# Side-chain requirements of a nanobody against the Tol-Pal system-associated acyl-CoA thioesterase

Target, the bacterial Tol-Pal system-associated acyl-CoA thioesterase: MTEHQFSLRVYYADTDAGGVVYHAGYLRFAEQARTEMLRDAGFEHAALLKETGIAFAVRHLEIDYRRPAVLDDQLTIVTKLTHLGNARMDMQQTFFKDGDAIVTIHLTLVCMNVHTQKAARLPEECRAVFEKMM

Starting binder, a nanobody (VHH) numbered sequentially along its chain: QVQLAETGGGLVQPGGARTLSCAASESVSSFTVIGWYRQAPGKPRELVAEIIPFDSLRYGDSLKGRFTISRDNAANTVNLQMNNLAPEDTALYYCNAQRFYRGKRYDYWGQGTQVTVSS

In silico complex, binder last:
């Protein structure tokens, strides 16, 4: 099982009045990590959309907050593909601070045809690469 | 046209080692997948080792530990280090590269280099 890593720094705009990363901010970080994983696998969202009409949507997400992150923390997000279906993908994304796991996400993505607004098959080119990552 | 050229084959004694090198006409880092396959006489072609996205490595069954794949960007090669060779490793070894573009998979193959392990 292959793992993708994406690192970021917590900026002032990412924190709330309590001085920690706002809980919904982790969802934005996770999306950035998934976008960079796709790019590093040879695909870009905009190009896939233009050529195939396909976009990815989050159908379900569970998040576990174990420890907060604060301003200037550097986080590493490790992303794994845990299930690959015809139109569905499950992923685990874990946030690390100084080697400790502080937040874990389990999510389901579905491929959507943006013109029909219906679920669609994962493009063949993506499937061929993602199968090797399982 | 993508061209792949294998070198490093030849005759080797059992227990010996050998490094195969695959040179490409384009950057070896530009392919989605690049690696090595082999085909022994009368057998289907089989995966030996490949580099897949995120620089992850895949090996054929029972080959991990004896065989190691690596990319050398400076030399623009993908190398296969083979250790503890046995007669069962005798085969024609092929470089393979794959690129995905506009919904299609493009496979490129070299001509192969023969590795023969004497008995």
């Amino acid at each position: 099982m292959t793992e993708h890593q994406f690192s970021l720094r917590v900026y002032y705009a990412d924190t709330d009045a309590g001085g920690v990363v706002y809980h919904a901010g982790y969802l934005r970080f996770a999306e950035q990590a998934r976008t960079e994983m796709l790019r590093d696998a040879g695909f870009e969202h905009a190009a896939l959309l233009k050529e195939t009409g396909i976009a990815f949507a989050v159908r379900h997400l569970e998040i576990d907050y174990r420890r907060p992150a604060v301003l200037d923390d550097q986080l590493t997000i490790v992303t794994k593909l845990t299930h690959l279906g015809n139109a569905r993908m499950d992923m685990q994304q874990t946030f690390f601070k100084d080697g400790d796991a502080i937040v874990t996400i389990h999510l389901t993505l579905v491929c959507m045809n943006v013109h029909t607004q219906k679920a669609a098959r994962l493009p063949e080119e993506c499937r061929a690469v993602f199968e090797k990552m399982m | 046209q993508v061209q792949l050229a294998e070198t490093g084959g030849g005759l080797v004694q059992p227990g010996g080692a050998r490094t195969l090198s695959c040179a490409a006409s384009e950057s070896v880092s530009s392919f989605t997948v690049i690696g090595w396959y082999r085909q022994a006489p009368g057998k289907p072609r089989e995966l030996v080792a490949e580099i897949i996205p995120f620089d992850s490595l895949r090996y054929g069954d029972s080959l991990k530990g004896r065989f190691t794949i690596s990319r050398d960007n400076a030399a623009n090669t993908v190398n296969l280090q083979m250790n503890n060779l046995a007669p069962e490793d005798t085969a024609l070894y092929y470089c393979n590269a794959q690129r995905f573009y506009r919904g299609k998979r493009y496979d490129y193959w070299g001509q192969g280099t023969q590795v023969t392990v004497s008995s």

The site is largely helical, spanning target residues M37 to T52 and E125 to M133, with contributions from nearby loops and strand residue H4. At the outset, binder P53 and F54 in CDR2 rest against target A41 and its surroundings, while F100 in CDR3 lies between F43 and V129. Binder V33, E50, I52 and R58 gather around target K132.

All structures and outcomes are computed, with nothing measured in the laboratory. Each step mutates the parent, meaning the best design so far, and is judged against it.

## Step 1: R102N

Once R102N is introduced, the predicted interaction with the target is essentially unaltered. In CDR3, R102 only grazes target E51, and asparagine makes similarly marginal contact with A47 and E51. The positive charge appears to contribute little in this parent, which is kept.

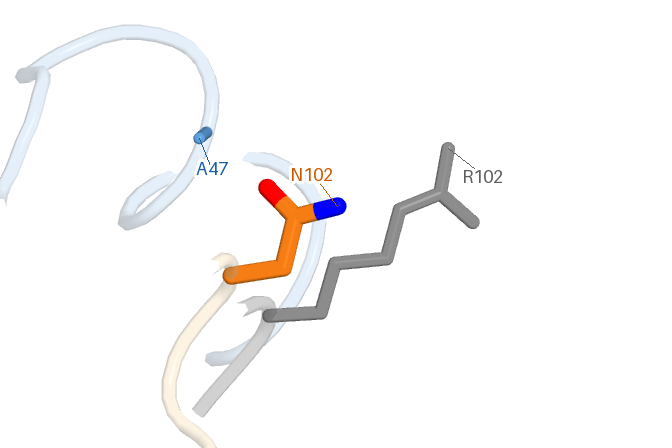
R102N near target A47, with the old binder laid onto the new pose, the old side chain in gray, the new one in orange and the target in blue. The close-ups each come from a single predicted structure, whose polar contacts are dashed; the text follows the consensus of the predictions, so the two can differ.

## Step 2: F100W

For F100W, the prediction is worse binding. Binder F100 packs against target F43, E125, A128 and V129, whereas the tryptophan variant cannot be placed reliably on the target. The larger indole may not fit a space that suits a phenyl ring, and F100 stays.

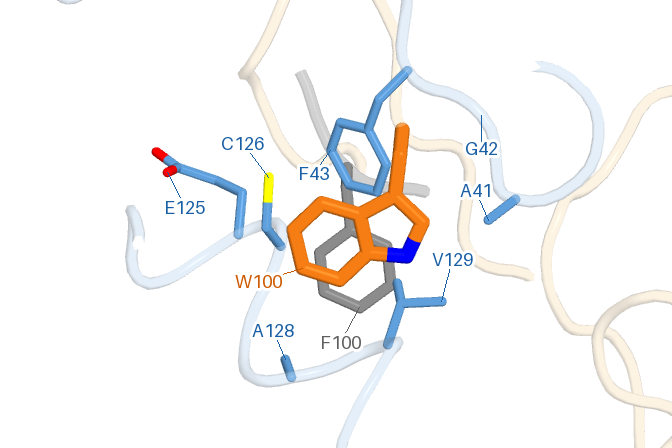
F100W among target residues including F43, E125, A128 and V129.

## Step 3: E50Y

E50Y is a predicted loss for binding. The CDR2 glutamate forms a salt bridge with target K132, which a neutral, bulkier tyrosine cannot reproduce. No dependable complex emerges, plausibly because that pairing helps position the nanobody. The mutation is dropped.

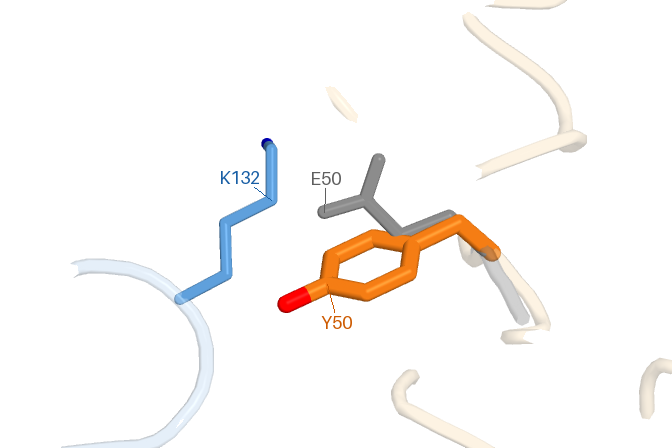
E50Y beside target K132, with the variant laid onto the parent's pose.

## Step 4: E50D + R58G

The computed change in binding for E50D + R58G is a decrease, and neither mutation is kept. Aspartate retains the charge of E50 but may be too short to reach target K132. Glycine removes a positive charge close to that lysine, along with any support the arginine gives CDR2. With the binding mode uncertain, the two effects cannot be separated.

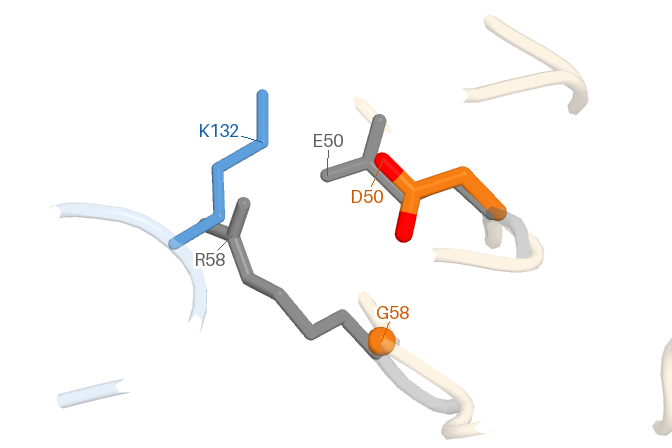
E50D + R58G near target K132, with the variant laid onto the parent's pose.

## Step 5: F54V + G103K

The affinity of F54V + G103K is estimated to be lower than the parent's, and the pair is discarded. Binder F54 covers target H4, M37, D40, A41 and M133, a surface that valine is probably too small to span. G103, in CDR3, only brushes target E125. Lysine might complement that acid, but the model offers no reliable arrangement in which to check.

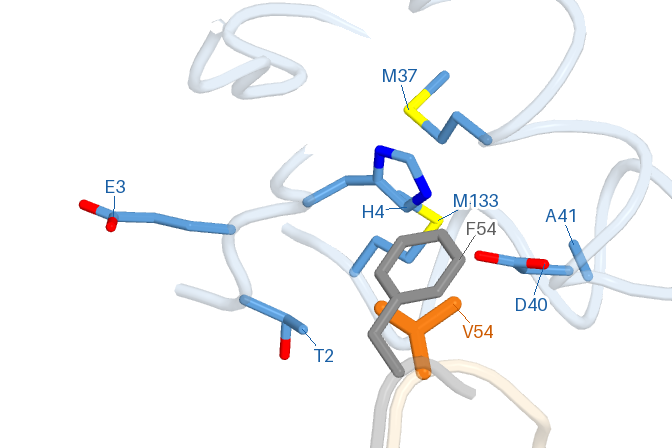
F54V facing target residues including H4, M37, D40, A41 and M133.

## Step 6: T32G + I52L

With T32G + I52L in place, the modelled interaction weakens. In the parent, T32 of CDR1 rests on target V129 and I52 of CDR2 on K132. Glycine deletes the first side chain, and leucine moves the branch point of the second. Either could loosen the fit, although the variant's contacts are unresolved. The parent stands.

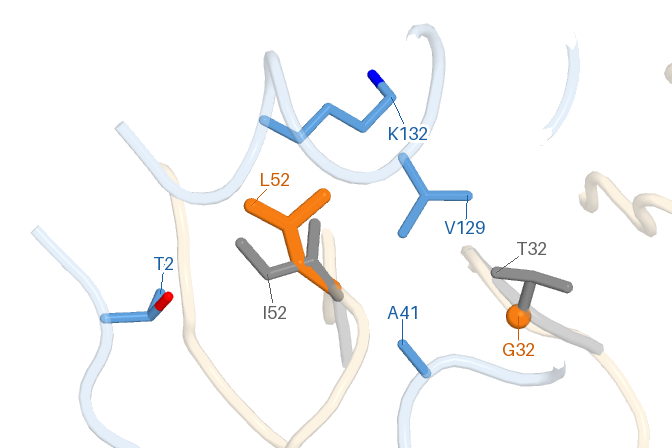
T32G + I52L near target V129 and K132, with the variant laid onto the parent's pose.

## Step 7: S56L + F100L

In short, S56L + F100L is predicted to bind less well. Leucine adds bulk where CDR2 residue S56 just touches target T2, and it replaces the flat ring that F100 presents to F43 and V129. No convincing complex results. Hydrophobicity alone may be insufficient at position 100, though S56L could equally be responsible, and both are dropped.

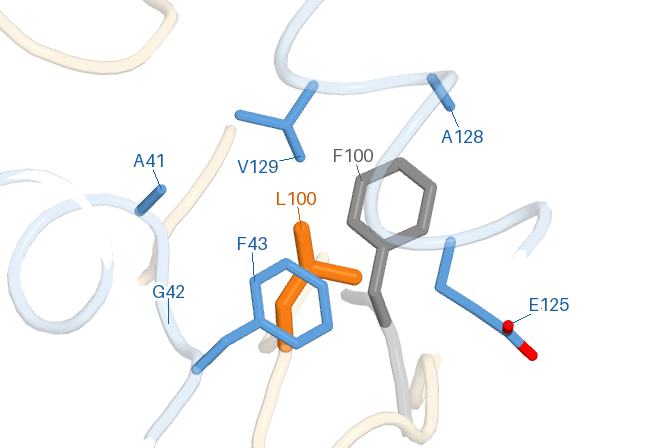
F100L among target residues including F43, E125 and V129.

## Step 8: F100Y + G103D

F100Y + G103D is expected to cost binding. Tyrosine adds a hydroxyl to a ring in largely nonpolar surroundings, while aspartate brings negative charge near target E125. Both are plausible liabilities, but the variant's placement is too uncertain to distinguish them. Neither is retained.

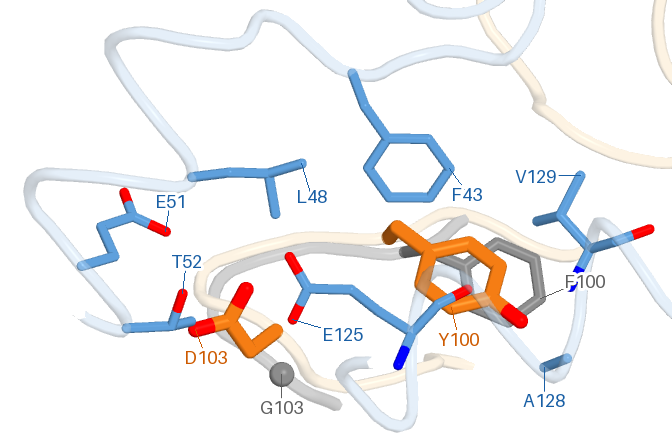
F100Y + G103D near target F43, E51, E125 and V129, with the variant laid onto the parent's pose.

## Step 9: V33F + I52L

The predicted effect of V33F + I52L is a decrease in binding. Binder V33, in CDR1, and I52 both lie against target K132, whose long aliphatic stem offers a nonpolar surface. Enlarging one neighbour while reshaping the other may disturb that fit. The variant has no well-defined position on the target and is set aside.

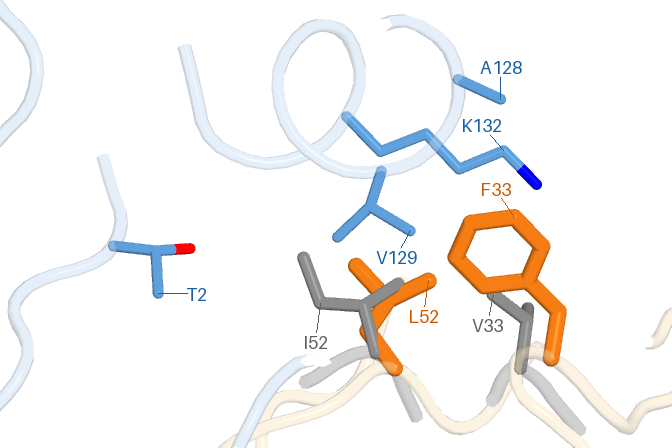
V33F + I52L near target T2, A128, V129 and K132.

## Step 10: T32Y

The T32Y variant's estimated affinity falls below the parent's. Threonine sits against target V129, and the tyrosine variant yields no trustworthy complex. A large ring may be hard to accommodate so close to the helix, and T32 remains.

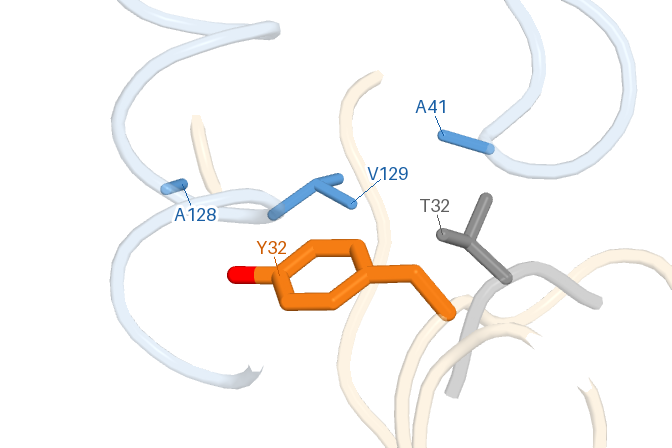
T32Y beside target A41, A128 and V129.

## Step 11: V33I

Once V33I is introduced, the predicted interaction strengthens. Isoleucine contacts target K132 just as valine does, so no new partner explains the gain. It keeps the β-branched shape and adds one carbon, which may fill the space beside the lysine more closely. This variant becomes the parent.

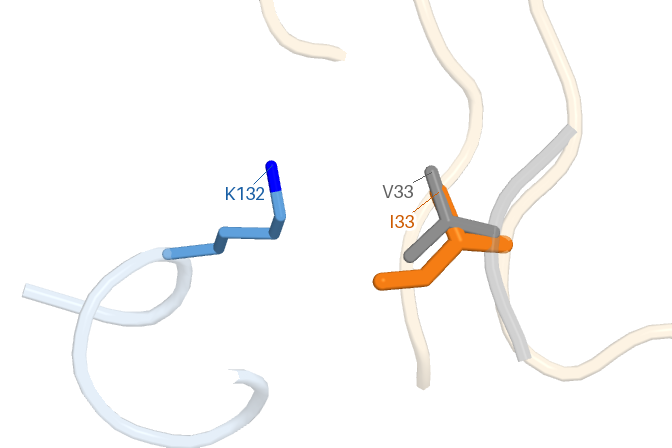
V33I against target K132.

## Step 12: S56A + G103M

For S56A + G103M, the prediction is much better binding. Binder residue 56 rests on target T2 as either serine or alanine. Where G103 only skims E125, methionine packs against target F43, L48 and E51. Binder R102 also settles against E51, while F54 loses its contact with T2.

A flexible, nonpolar side chain reaching F43 and L48 is an attractive explanation, and it fits the absence of benefit in the pairs carrying charged K103 or D103. However, G103M is not tested apart from S56A, so the gain belongs to the pair. Both are carried forward.

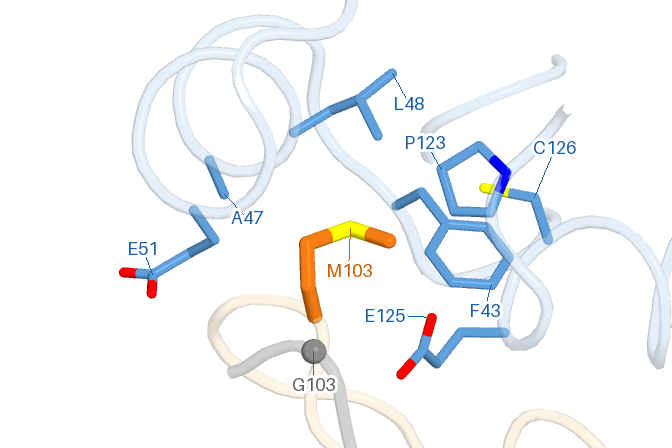
G103M among target residues including F43, L48, E51 and E125.

## Step 13: P53V + F100R

P53V + F100R is a large predicted loss for binding. Binder P53 lies on target A41, V129 and M133, and its ring probably helps shape CDR2, a constraint that valine lacks. Arginine could in principle pair with target E125, but it puts a charge where F100 meets F43 and V129. The complex is no longer reliably modelled, leaving the cause open, and the parent is kept.

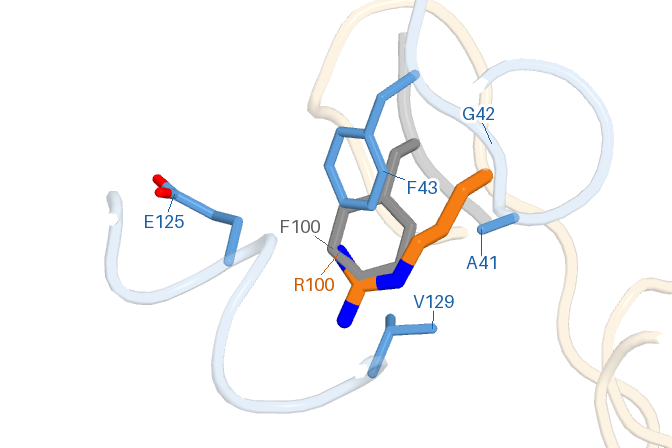
F100R among target residues including F43, E125 and V129.

## Step 14: P53S + F54Y

The computed change for P53S + F54Y is a sharp decrease in binding. The two CDR2 residues together cover target E3, H4, M37, D40, A41, V129 and M133. Each mutation introduces a hydroxyl against this partly greasy surface, and serine also frees the backbone. Either might be responsible, since no clear binding mode is obtained. Both are discarded.

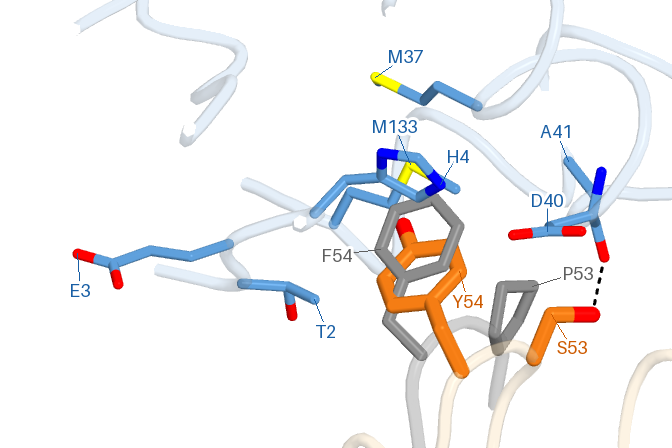
P53S + F54Y near target residues including H4, M37, A41 and M133.

## Step 15: I33F + M103G

The affinity of I33F + M103G is estimated to be far lower than the parent's. F33 keeps the contact with target K132 and adds V129, but G103 gives up F43 and L48 and only grazes E51 and E125. Elsewhere, binder F54 regains T2, and R102 moves away from the like charge of target K50.

These additions evidently do not compensate. The result is consistent with an important role for M103, although the ring at position 33 may also contribute to the loss. The parent is unchanged.

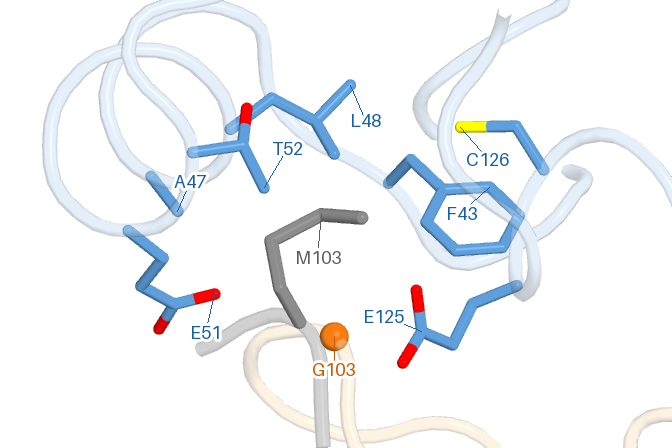
M103G near target residues including F43, L48, E51 and E125.

## Step 16: Q98E

Once Q98E is introduced, the modelled interaction stays about the same. This CDR3 position makes no sustained target contact as glutamine or glutamate, so the added charge has no evident partner. Binder P53 loses its contact with target M133 without an apparent penalty. The mutation is not adopted.

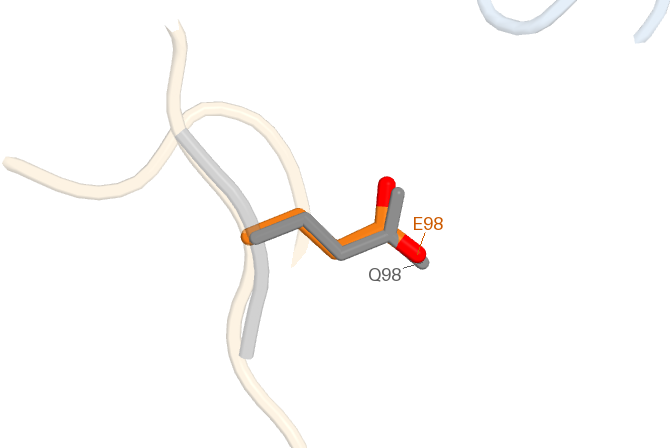
Q98E, with no target residue close enough to be drawn.

## The resulting design and what the target favors

The best design, from step 12, carries V33I + S56A + G103M. It is predicted to bind far better than the starting nanobody, through a confidently modelled interface.

Final sequence: QVQLAETGGGLVQPGGARTLSCAASESVSSFTIIGWYRQAPGKPRELVAEIIPFDALRYGDSLKGRFTISRDNAANTVNLQMNNLAPEDTALYYCNAQRFYRMKRYDYWGQGTQVTVSS

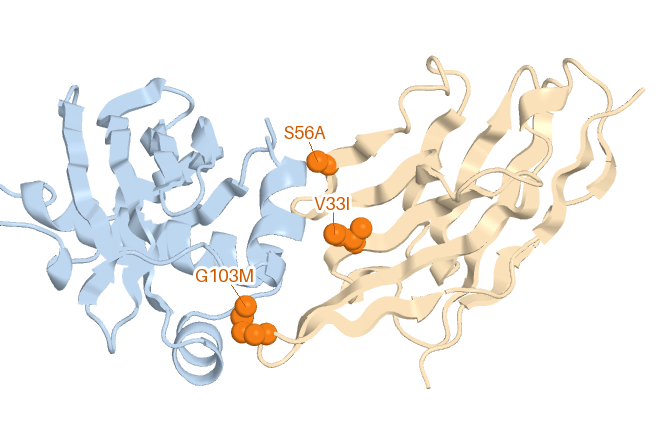
The final complex, with the target in pale blue, the binder in pale orange and the side chains that differ from the start as orange spheres.

The predictions favor close nonpolar packing supported by a salt bridge. Around target K132, this means glutamate at binder position 50 and β-branched aliphatic residues at 33 and 52, with isoleucine preferred to valine at 33. Compact T32 suits target V129. P53 and F54 cover the patch around target M37, A41 and M133, while F100 bridges F43 and V129. Methionine at 103 extends the interface to target L48 and E51, and is favored together with alanine at 56. Positions 98 and 102 appear more tolerant, although R102 forms a salt bridge with target E51 in the final design and is varied only before that contact develops.

The clearest changes to avoid, each tested alone, are tryptophan at 100 and tyrosine at 32 or 50. Evidence from paired mutations also argues, less decisively, against other replacements at 52, 53, 54 and 100, phenylalanine at 33, and glycine or a charged residue at 103.